# Nanobody mutations against GMP synthase

The target is the ATP-PPase domain of GMP synthase [glutamine-hydrolyzing] subunit B from Saccharolobus islandicus.

Target sequence: FDPASFVKEIGPQLKQKVGNERVLAAVSGGVDSTTAAVLAYNLLGNKVIPVLIDTGFLRKNEAEKIKAYLSNVLPNLIVVDERETFTSEIEGMEEAEAKRKKFRELFYSSISSLMRKFNAKYLMQGTIAADWVETQGGIKTQHNVLVQIGIDTEKEWGFTLIEPLADLYKNEVRELARYLKLPKEISER

Starting nanobody, numbered sequentially along the chain: QLQLVESGGGLVQAGGSMRLSCAASRNLNIVIYGWHRQAPGKQRELVAKITDLRTSYADSVKGRFTISRDNTKNTVYLQMNSLKVEDTAVYYCAALVGYSGRVYWGQGTQVTVSS

Modelled complex:
């Protein structure tokens, strides 16, 4: 895997797909989502609106720590405070799967609001090829609930997904992260 | 639930061409389509995959096979040129749905290349 060749290959295609539209990039502080956002920012500049949704379930000051870590590679990262919304809706729930489903619903609701606020057409996610390997044996994923709900993102929400890392494996994403100069606190996770 | 339906398989002479199609039953956010094949007595292997941004191929089919997709029809194609007897296999369509990370598989279509 050669990160420079990957960026050179994907750059024109991503620019052509996005055109003059805006891209919302959800950043979690994990290597996959952060690598996707930094890649897009380097290629598209201020058309990329990177957001970290603070759900209230992060460690104390974690959102501000992540923003500080990323200040050099993702200077336009926006922290969105949704702590009260998430905690009020989830606190007191006992069933683990119901909590996960509610969390995903709230997360995508926040994303949808941000997409409208910034008039973004594209939502960028950092899904990687690990799902191909895992599905050979009938793999369960945390995202199954959203597919079962049958959300048509283009028809219902007016935006389209971009998955720039979808065919990369975890080791390739880490190599790309190092090439893009992500801080070691993120790239070695 | 997503269903994938392959079509276009059959018998073809060596050196010939064939186009496979795979239609998805629902308009979901499919981020990767793949074609795999399984020859008799062998393991299933990836032949080609396509995202909105990239295509990639197994070395054994590079320059002969072309993967393409039509998002308006929720369909992926495999154009197979210069077919060889070694290309004889059951060809399977696969699709990765972006929100779930789950891969769905078609039932397969037989391709037989005769000498």
């Amino acid at each position: 895997f050669d990160p420079a060749s990957f960026v050179k290959e994907i750059g024109p295609q991503l620019k052509q797909k996005v055109g003059n539209e805006r891209v919302l990039a959800a950043v979690s502080g994990g290597v996959d989502s952060t690598t996707a956002a930094v890649l897009a920012y380097n290629l598209l500049g201020n058309k990329v609106i990177p957001v970290l949704i603070d759900t209230g379930f992060l460690r104390k000051n974690e959102a501000e720590k992540i923003k500080a870590y990323l200040s050099n590679v993702l200077p336009n990262l926006i922290v969105v405070d949704e702590r009260e919304t998430f905690t009020s809706e989830i606190e007191g729930m006992e069933e683990a799967e119901a909590k996960r489903k509610k969390f995903r619903e709230l997360f995508y609701s926040s994303i949808s609001s941000l997409m409208r606020k910034f008039n973004a057409k594209y939502l960028m996610q950092g899904t990687i090829a690990a799902d191909w390997v895992e599905t050979q044996g009938g793999i369960k994923t945390q995202h199954n609930v959203l597919v079962q709900i049958g959300i048509d993102t283009e028809k219902e929400w007016g935006f389209t997904l971009i998955e720039p890392l979808a065919d990369l494996y975890k080791n390739e994403v880490r190599e790309l992260a190092r090439y893009l100069k992500l801080p070691k606190e993120i790239s070695e996770r | 639930q997503l269903q994938l339906v392959e079509s276009g398989g059959g018998l073809v002479q060596a050196g010939g061409s064939m186009r496979l199609s795979c239609a998805a039953s629902r308009n979901l956010n499919i981020v990767i389509y793949g074609w795999h094949r399984q020859a008799p007595g062998k393991q299933r292997e990836l032949v080609a995959k396509i995202t909105d941004l990239r295509t990639s191929y197994a070395d054994s089919v590079k320059g002969r096979f072309t993967i393409s997709r039509d998002n308006t029809k929720n369909t992926v194609y495999l154009q197979m040129n210069s077919l060889k007897v070694e290309d004889t296999a059951v060809y399977y369509c696969a699709a990765l749905v972006g929100y779930s990370g789950r891969v769905y598989w078609g039932q397969g279509t037989q391709v037989t290349v005769s000498s």

All structures and binding outcomes here are computed predictions, not laboratory measurements.

## The binder's three CDR loops

Q: What does mutating binder asparagine 29 to aspartate, in CDR1, do?

A: It is expected to leave affinity about the same, so the starting design stays. With or without the negative charge, the binder cannot be placed reliably on the target.

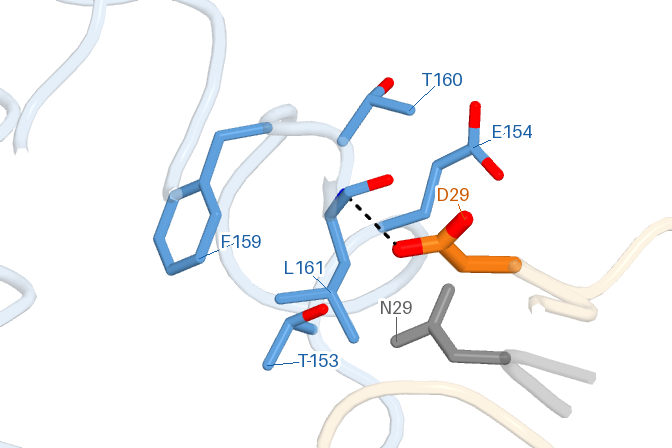
Asparagine 29 (old side chain, gray) to aspartate (new, orange), with target Thr153, Glu154 and Phe159 (blue). Only one of the repeated predictions is pictured each time, with dashes for its possible hydrogen bonds; a bond that most other predictions lack is treated as absent in the text.

Q: What about tyrosine 99 to phenylalanine with serine 100 to threonine, in CDR3?

A: The pair is expected to reduce affinity. One side chain loses a hydroxyl and the other gains a methyl, but no dependable contacts explain the result.

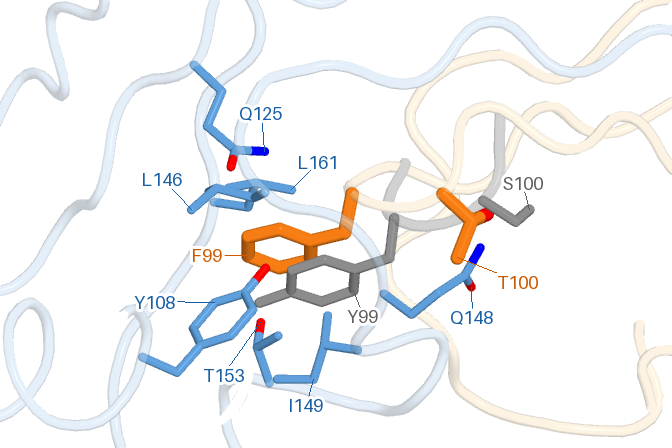
Tyrosine 99 to phenylalanine and serine 100 to threonine, with target Tyr108, Gln125 and Leu161.

Q: How do valine 31 to arginine and isoleucine 32 to leucine in CDR1 fare with threonine 51 to arginine in CDR2?

A: Reduced affinity is expected. Two long, positive side chains may be hard to accommodate, though the binder's placement is uncertain and no mutation is isolated.

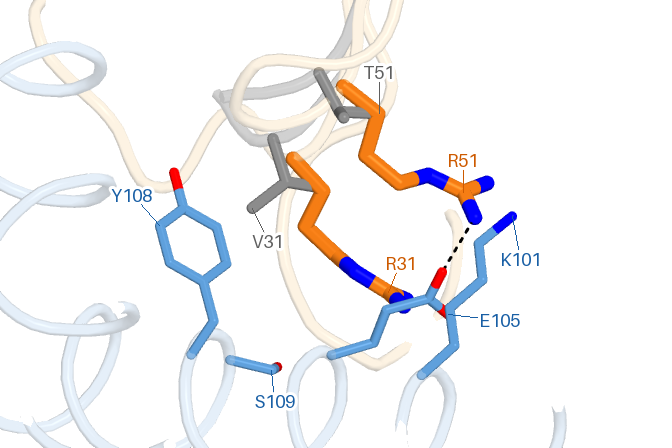
Valine 31 and threonine 51 to arginine, old binder overlaid on the new pose, with target Glu105 and Tyr108.

Q: What follows from isoleucine 32 to tryptophan, arginine 54 to lysine and tyrosine 99 to valine, one per loop?

A: This variant is expected to reduce affinity. CDR1 gains an aromatic side chain, CDR3 loses one and CDR2 keeps its charge, but their effects cannot be separated.

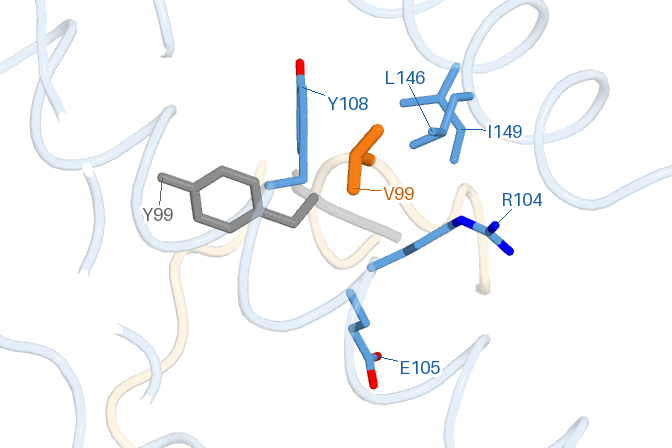
Tyrosine 99 to valine, old binder overlaid on the new pose, with target Arg104 and Tyr108.

Q: And tyrosine 99 to tryptophan with serine 100 to threonine?

A: Little change in affinity is expected. The bulkier CDR3 still leaves the binding geometry unresolved, and neither mutation is kept.

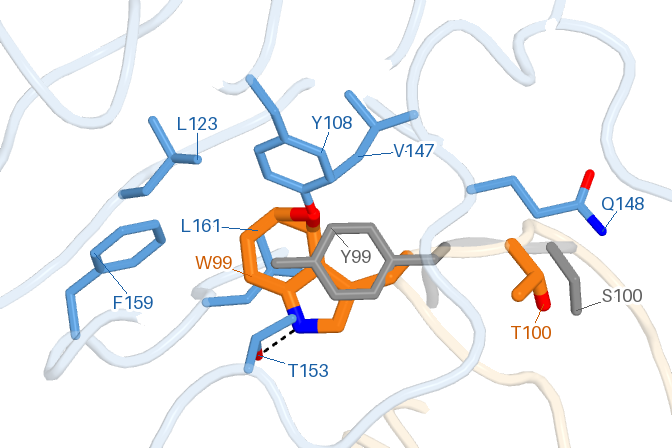
Tyrosine 99 to tryptophan and serine 100 to threonine, with target Tyr108, Leu123 and Phe159.

Q: What does leucine 28 to tryptophan do in CDR1?

A: It probably reduces predicted affinity. A large ring replaces a branched hydrocarbon, with no trustworthy pose to show what either touches.

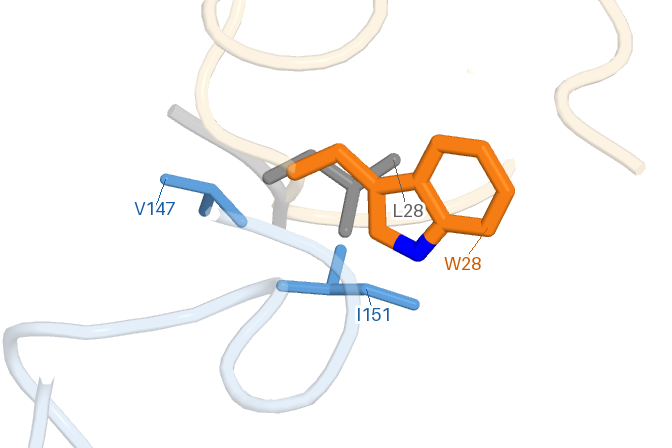
Leucine 28 to tryptophan, with target Val147 and Ile151.

Q: How does arginine 54 to leucine fare in CDR2?

A: It is expected to reduce affinity. Arginine's charge or reach may matter, an inference from chemistry alone because neither design has a clear pose.

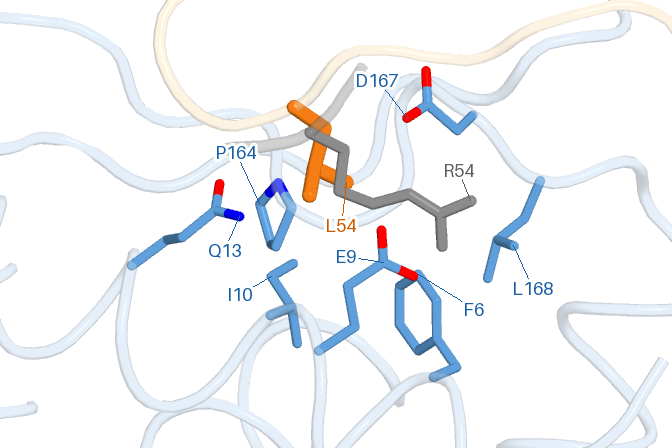
Arginine 54 to leucine, with target Phe6, Glu9 and Asp167.

Q: What comes of leucine 96 to methionine with serine 100 to isoleucine?

A: Affinity is expected to fall. CDR3 gains a flexible side chain and trades a hydroxyl for hydrophobic bulk, but its contacts remain unknown.

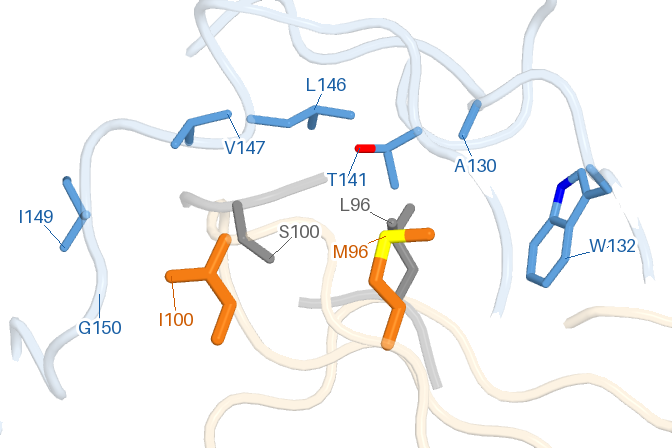
Leucine 96 to methionine and serine 100 to isoleucine, with target Trp132, Leu146 and Ile149.

Q: What if CDR3 takes tyrosine 99 to threonine, serine 100 to isoleucine and valine 103 to leucine?

A: Together they are expected to reduce affinity, with no reliable structure to say why. Both variants with binder Ile100 fare worse, but neither tests it alone.

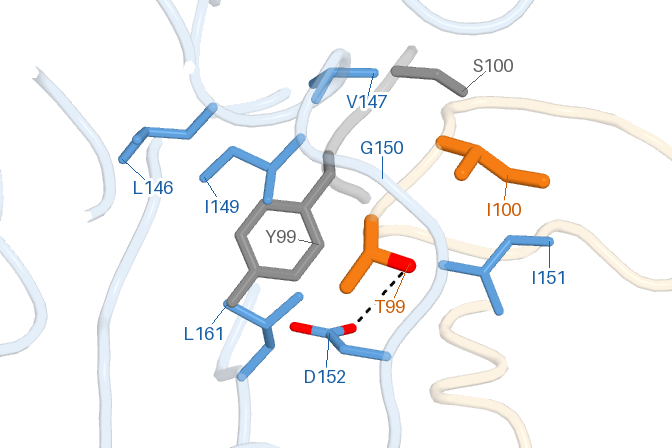
Tyrosine 99 to threonine and serine 100 to isoleucine, with target Ile149, Gly150 and Leu161.

Q: What is the effect of asparagine 27 to arginine in CDR1?

A: Expected affinity is about the same. The added positive charge does not settle the pose, and the starting nanobody remains the best design so far.

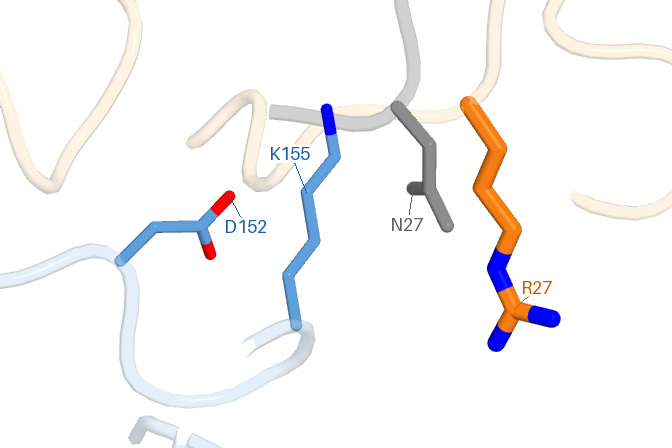
Asparagine 27 to arginine, with target Asp152 and Lys155.

## CDR1, CDR3 and the target surface they face

Q: What happens with asparagine 29 to glycine, tyrosine 99 to phenylalanine and arginine 102 to glutamate?

A: The combination is expected to enhance affinity and becomes the best design so far. A well-defined pose emerges, in which binder Gly29 makes a backbone hydrogen bond to target Glu154. Binder Phe99 makes one to target Arg104 and nestles against target Tyr108, Gly150, Glu154, Phe159 and Leu161. Binder Glu102 rests on target His143.

Glycine may permit a useful backbone turn, phenylalanine plausibly suits the largely hydrophobic patch, and glutamate may be a better neighbour for histidine than arginine is. None can take the credit alone.

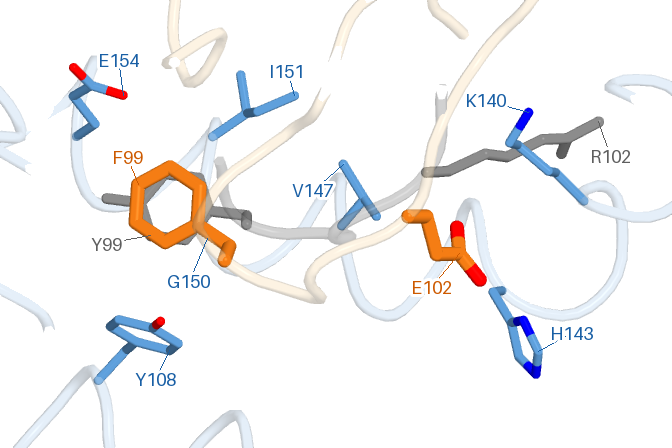
Tyrosine 99 to phenylalanine and arginine 102 to glutamate, with target Tyr108, His143 and Glu154.

Q: From this design, what do arginine 26 to tyrosine, valine 31 to lysine and phenylalanine 99 to tryptophan do?

A: They are expected to reduce affinity, and the pose becomes uncertain. Beforehand, binder Arg26 touches target Ile151, binder Val31 meets target Leu161 and Glu163, and binder Phe99 occupies its hydrophobic patch. Altered bulk or charge could disturb any of these.

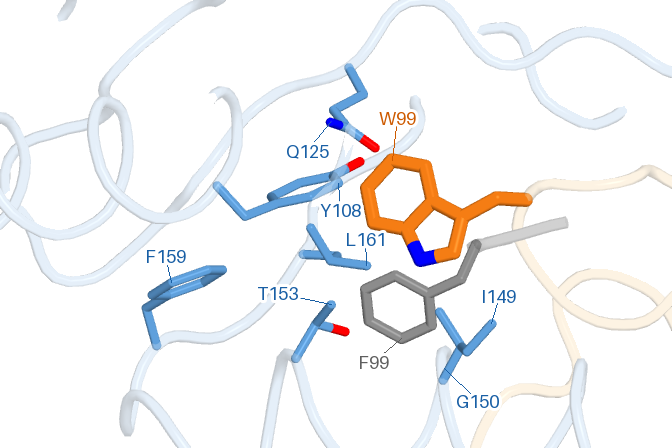
Phenylalanine 99 to tryptophan, with target Tyr108, Phe159 and Leu161.

Q: How does glycine 101 to lysine fare in CDR3?

A: No real change in affinity is expected, so it is not kept. Glycine has no consistent partner, whereas lysine reaches target Asp131. Packing grows elsewhere, but binder Val31 leaves target Leu161 and binder Gly98 loses its backbone hydrogen bond to target Gln125, so gains and losses may cancel.

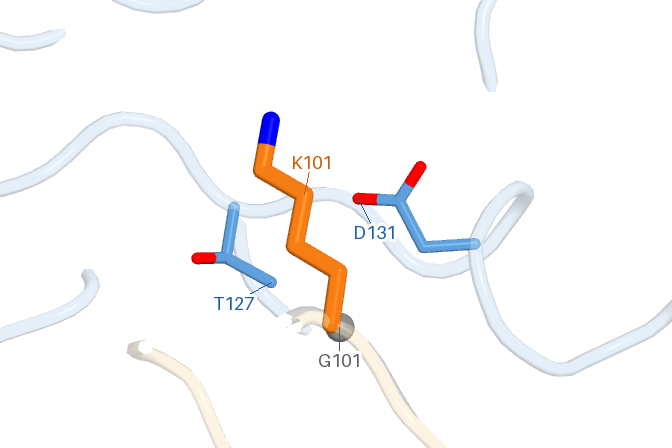
Glycine 101 to lysine, with target Thr127 and Asp131.

Q: What about phenylalanine 99 to alanine?

A: Affinity is expected to stay about level, and Phe99 is retained. The ring's contacts vanish and the binder shifts, letting alanine touch target Thr127 and form a backbone hydrogen bond to target His143. Binder Arg44 also gains a salt bridge with target Glu134. This rearrangement may compensate: a well-packed residue is not necessarily indispensable.

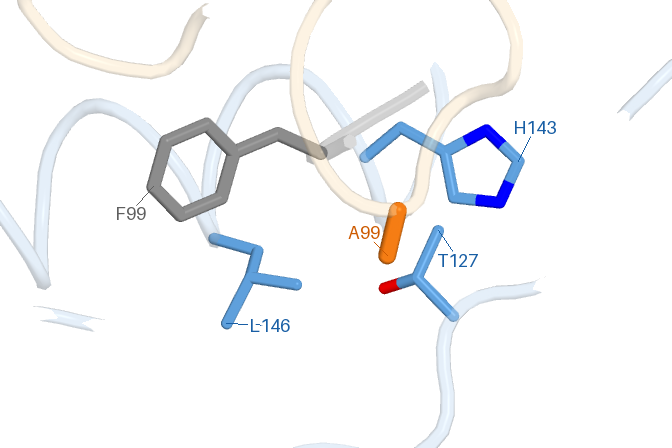
Phenylalanine 99 to alanine, old binder overlaid on the new pose, with target Thr127 and His143.

Q: What does leucine 28 to serine do alongside glycine 101 to lysine?

A: The pair is expected to leave affinity much as it is, and is set aside. Binder Leu28 lies against target Ile151, Glu154 and Lys155, of which the smaller serine keeps only Glu154. Binder Lys101 forms a salt bridge with target Asp131, perhaps offsetting the lost packing.

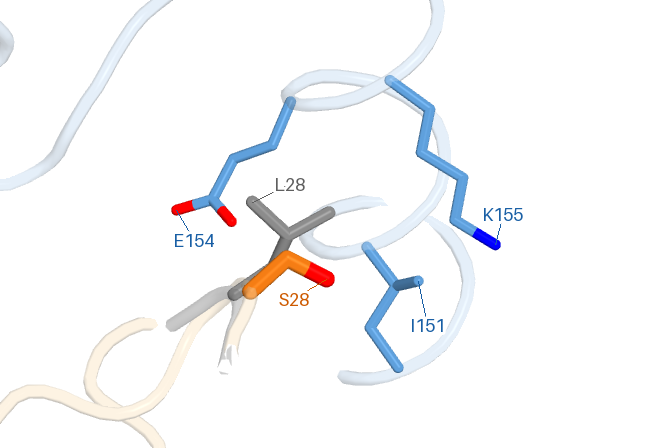
Leucine 28 to serine, with target Ile151, Glu154 and Lys155.

Q: And arginine 26 to tryptophan, in CDR1?

A: Reduced affinity is expected. Arginine leans on target Ile151, while the tryptophan variant cannot be placed reliably. Both variants with an aromatic here fare worse, suggesting that a flexible, charged side chain fits better.

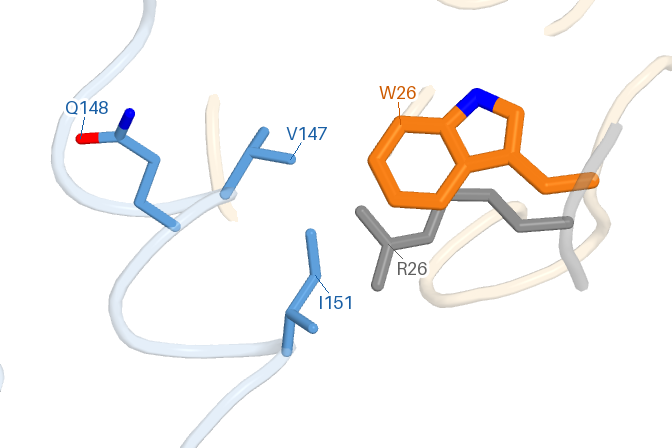
Arginine 26 to tryptophan, with target Val147, Gln148 and Ile151.

## The target's N-terminal helix and Trp132 region

Q: What follows from leucine 53 to phenylalanine in CDR2?

A: It is expected to enhance affinity and is carried forward. Leucine touches target Gln13 and Pro164. Phenylalanine keeps both, adds target Leu14, Lys17 and Ile162, and makes a backbone hydrogen bond to Gln13. The broader ring seems to fill the space between helix and loop better, although binder Arg54 stops packing against target Asp167.

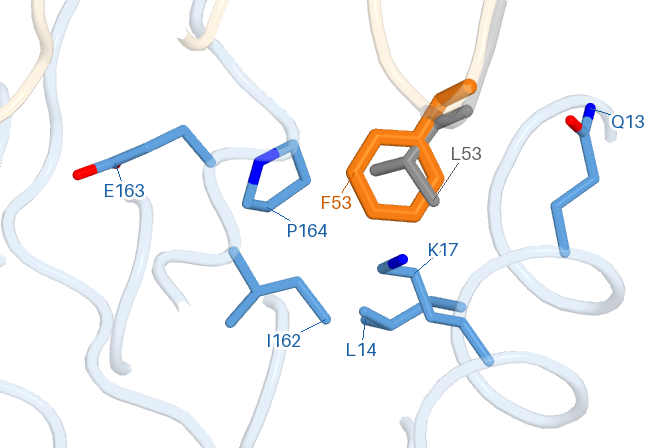
Leucine 53 to phenylalanine, with target Gln13, Leu14, Lys17, Ile162 and Pro164.

Q: What follows from phenylalanine 53 to serine?

A: It is expected to reduce affinity sharply, and no reliable pose remains. Small, polar serine presumably cannot span helix and loop as the ring does. The order of phenylalanine, then leucine, then serine suggests a preference for hydrophobic bulk.

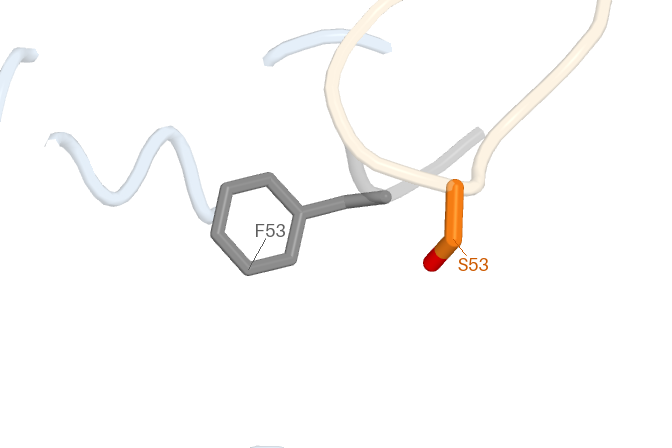
Phenylalanine 53 to serine, old binder overlaid on the new pose.

Q: What comes of isoleucine 32 to leucine with glycine 101 to lysine?

A: The pair is expected to enhance affinity greatly, and both are kept. Leucine preserves isoleucine's contacts with target Trp132 and Asp167 and adds target Ala129. Lysine only grazes target Thr127, as glycine does target Asp131. Binder Thr51 gains target Ala166, and binder Trp105 meets target Trp132 as binder Leu96 leaves it.

Leucine's different branching may improve the fit, and lysine alone makes little difference in an earlier design. Still, leucine is never tested alone and also appears in a poorer variant with two new arginines, so the gain belongs to the pair.

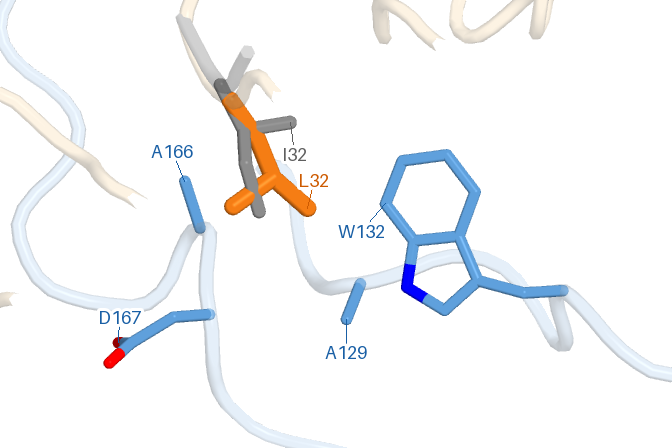
Isoleucine 32 to leucine, with target Ala129, Trp132, Ala166 and Asp167.

## The whole interface

This last variant is the best overall, with a confidently modelled interface and far better expected affinity than the start. It carries Gly29, Leu32, Phe53, Phe99, Lys101 and Glu102.

Final sequence: QLQLVESGGGLVQAGGSMRLSCAASRNLGIVLYGWHRQAPGKQRELVAKITDFRTSYADSVKGRFTISRDNTKNTVYLQMNSLKVEDTAVYYCAALVGFSKEVYWGQGTQVTVSS

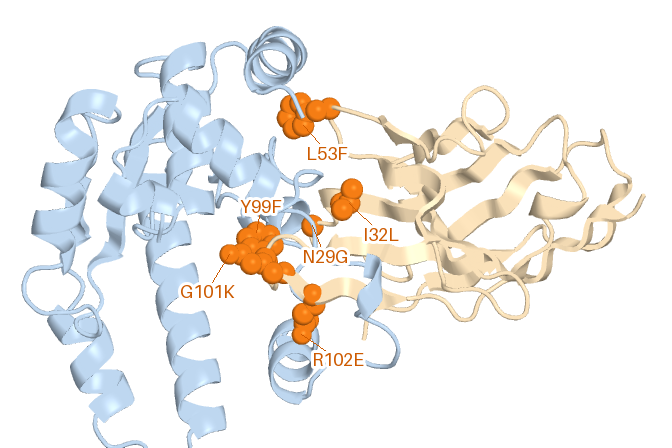
The final complex, target pale blue and binder pale orange, with side chains that differ from the start as orange spheres.

At the target's N-terminal helix, the predictions favor a large hydrophobic side chain at binder position 53, with phenylalanine the best tried. Charged neighbours flank it: binder Asp52 forms a salt bridge with target Lys17, and binder Arg54 with target Glu9 and Asp167.

Around target Trp132, they favor a mostly nonpolar cradle of binder Leu32, Ala94 and Val103, with framework His36 and Trp105. Target Leu161 is met by binder Val31 and Phe99, although alanine at 99 is tolerated in a shifted pose. Binder Glu102 touches target His143 and hydrogen bonds to the backbone of target Asn144. Like Gly29, Leu32 and Lys101, it is favored only as part of a combination.

The predictions argue against serine at binder position 53, leucine at 54, and tryptophan at 26 and probably 28. Long positive side chains at 31 and isoleucine at 100 also merit caution, though that evidence comes only from combined mutations.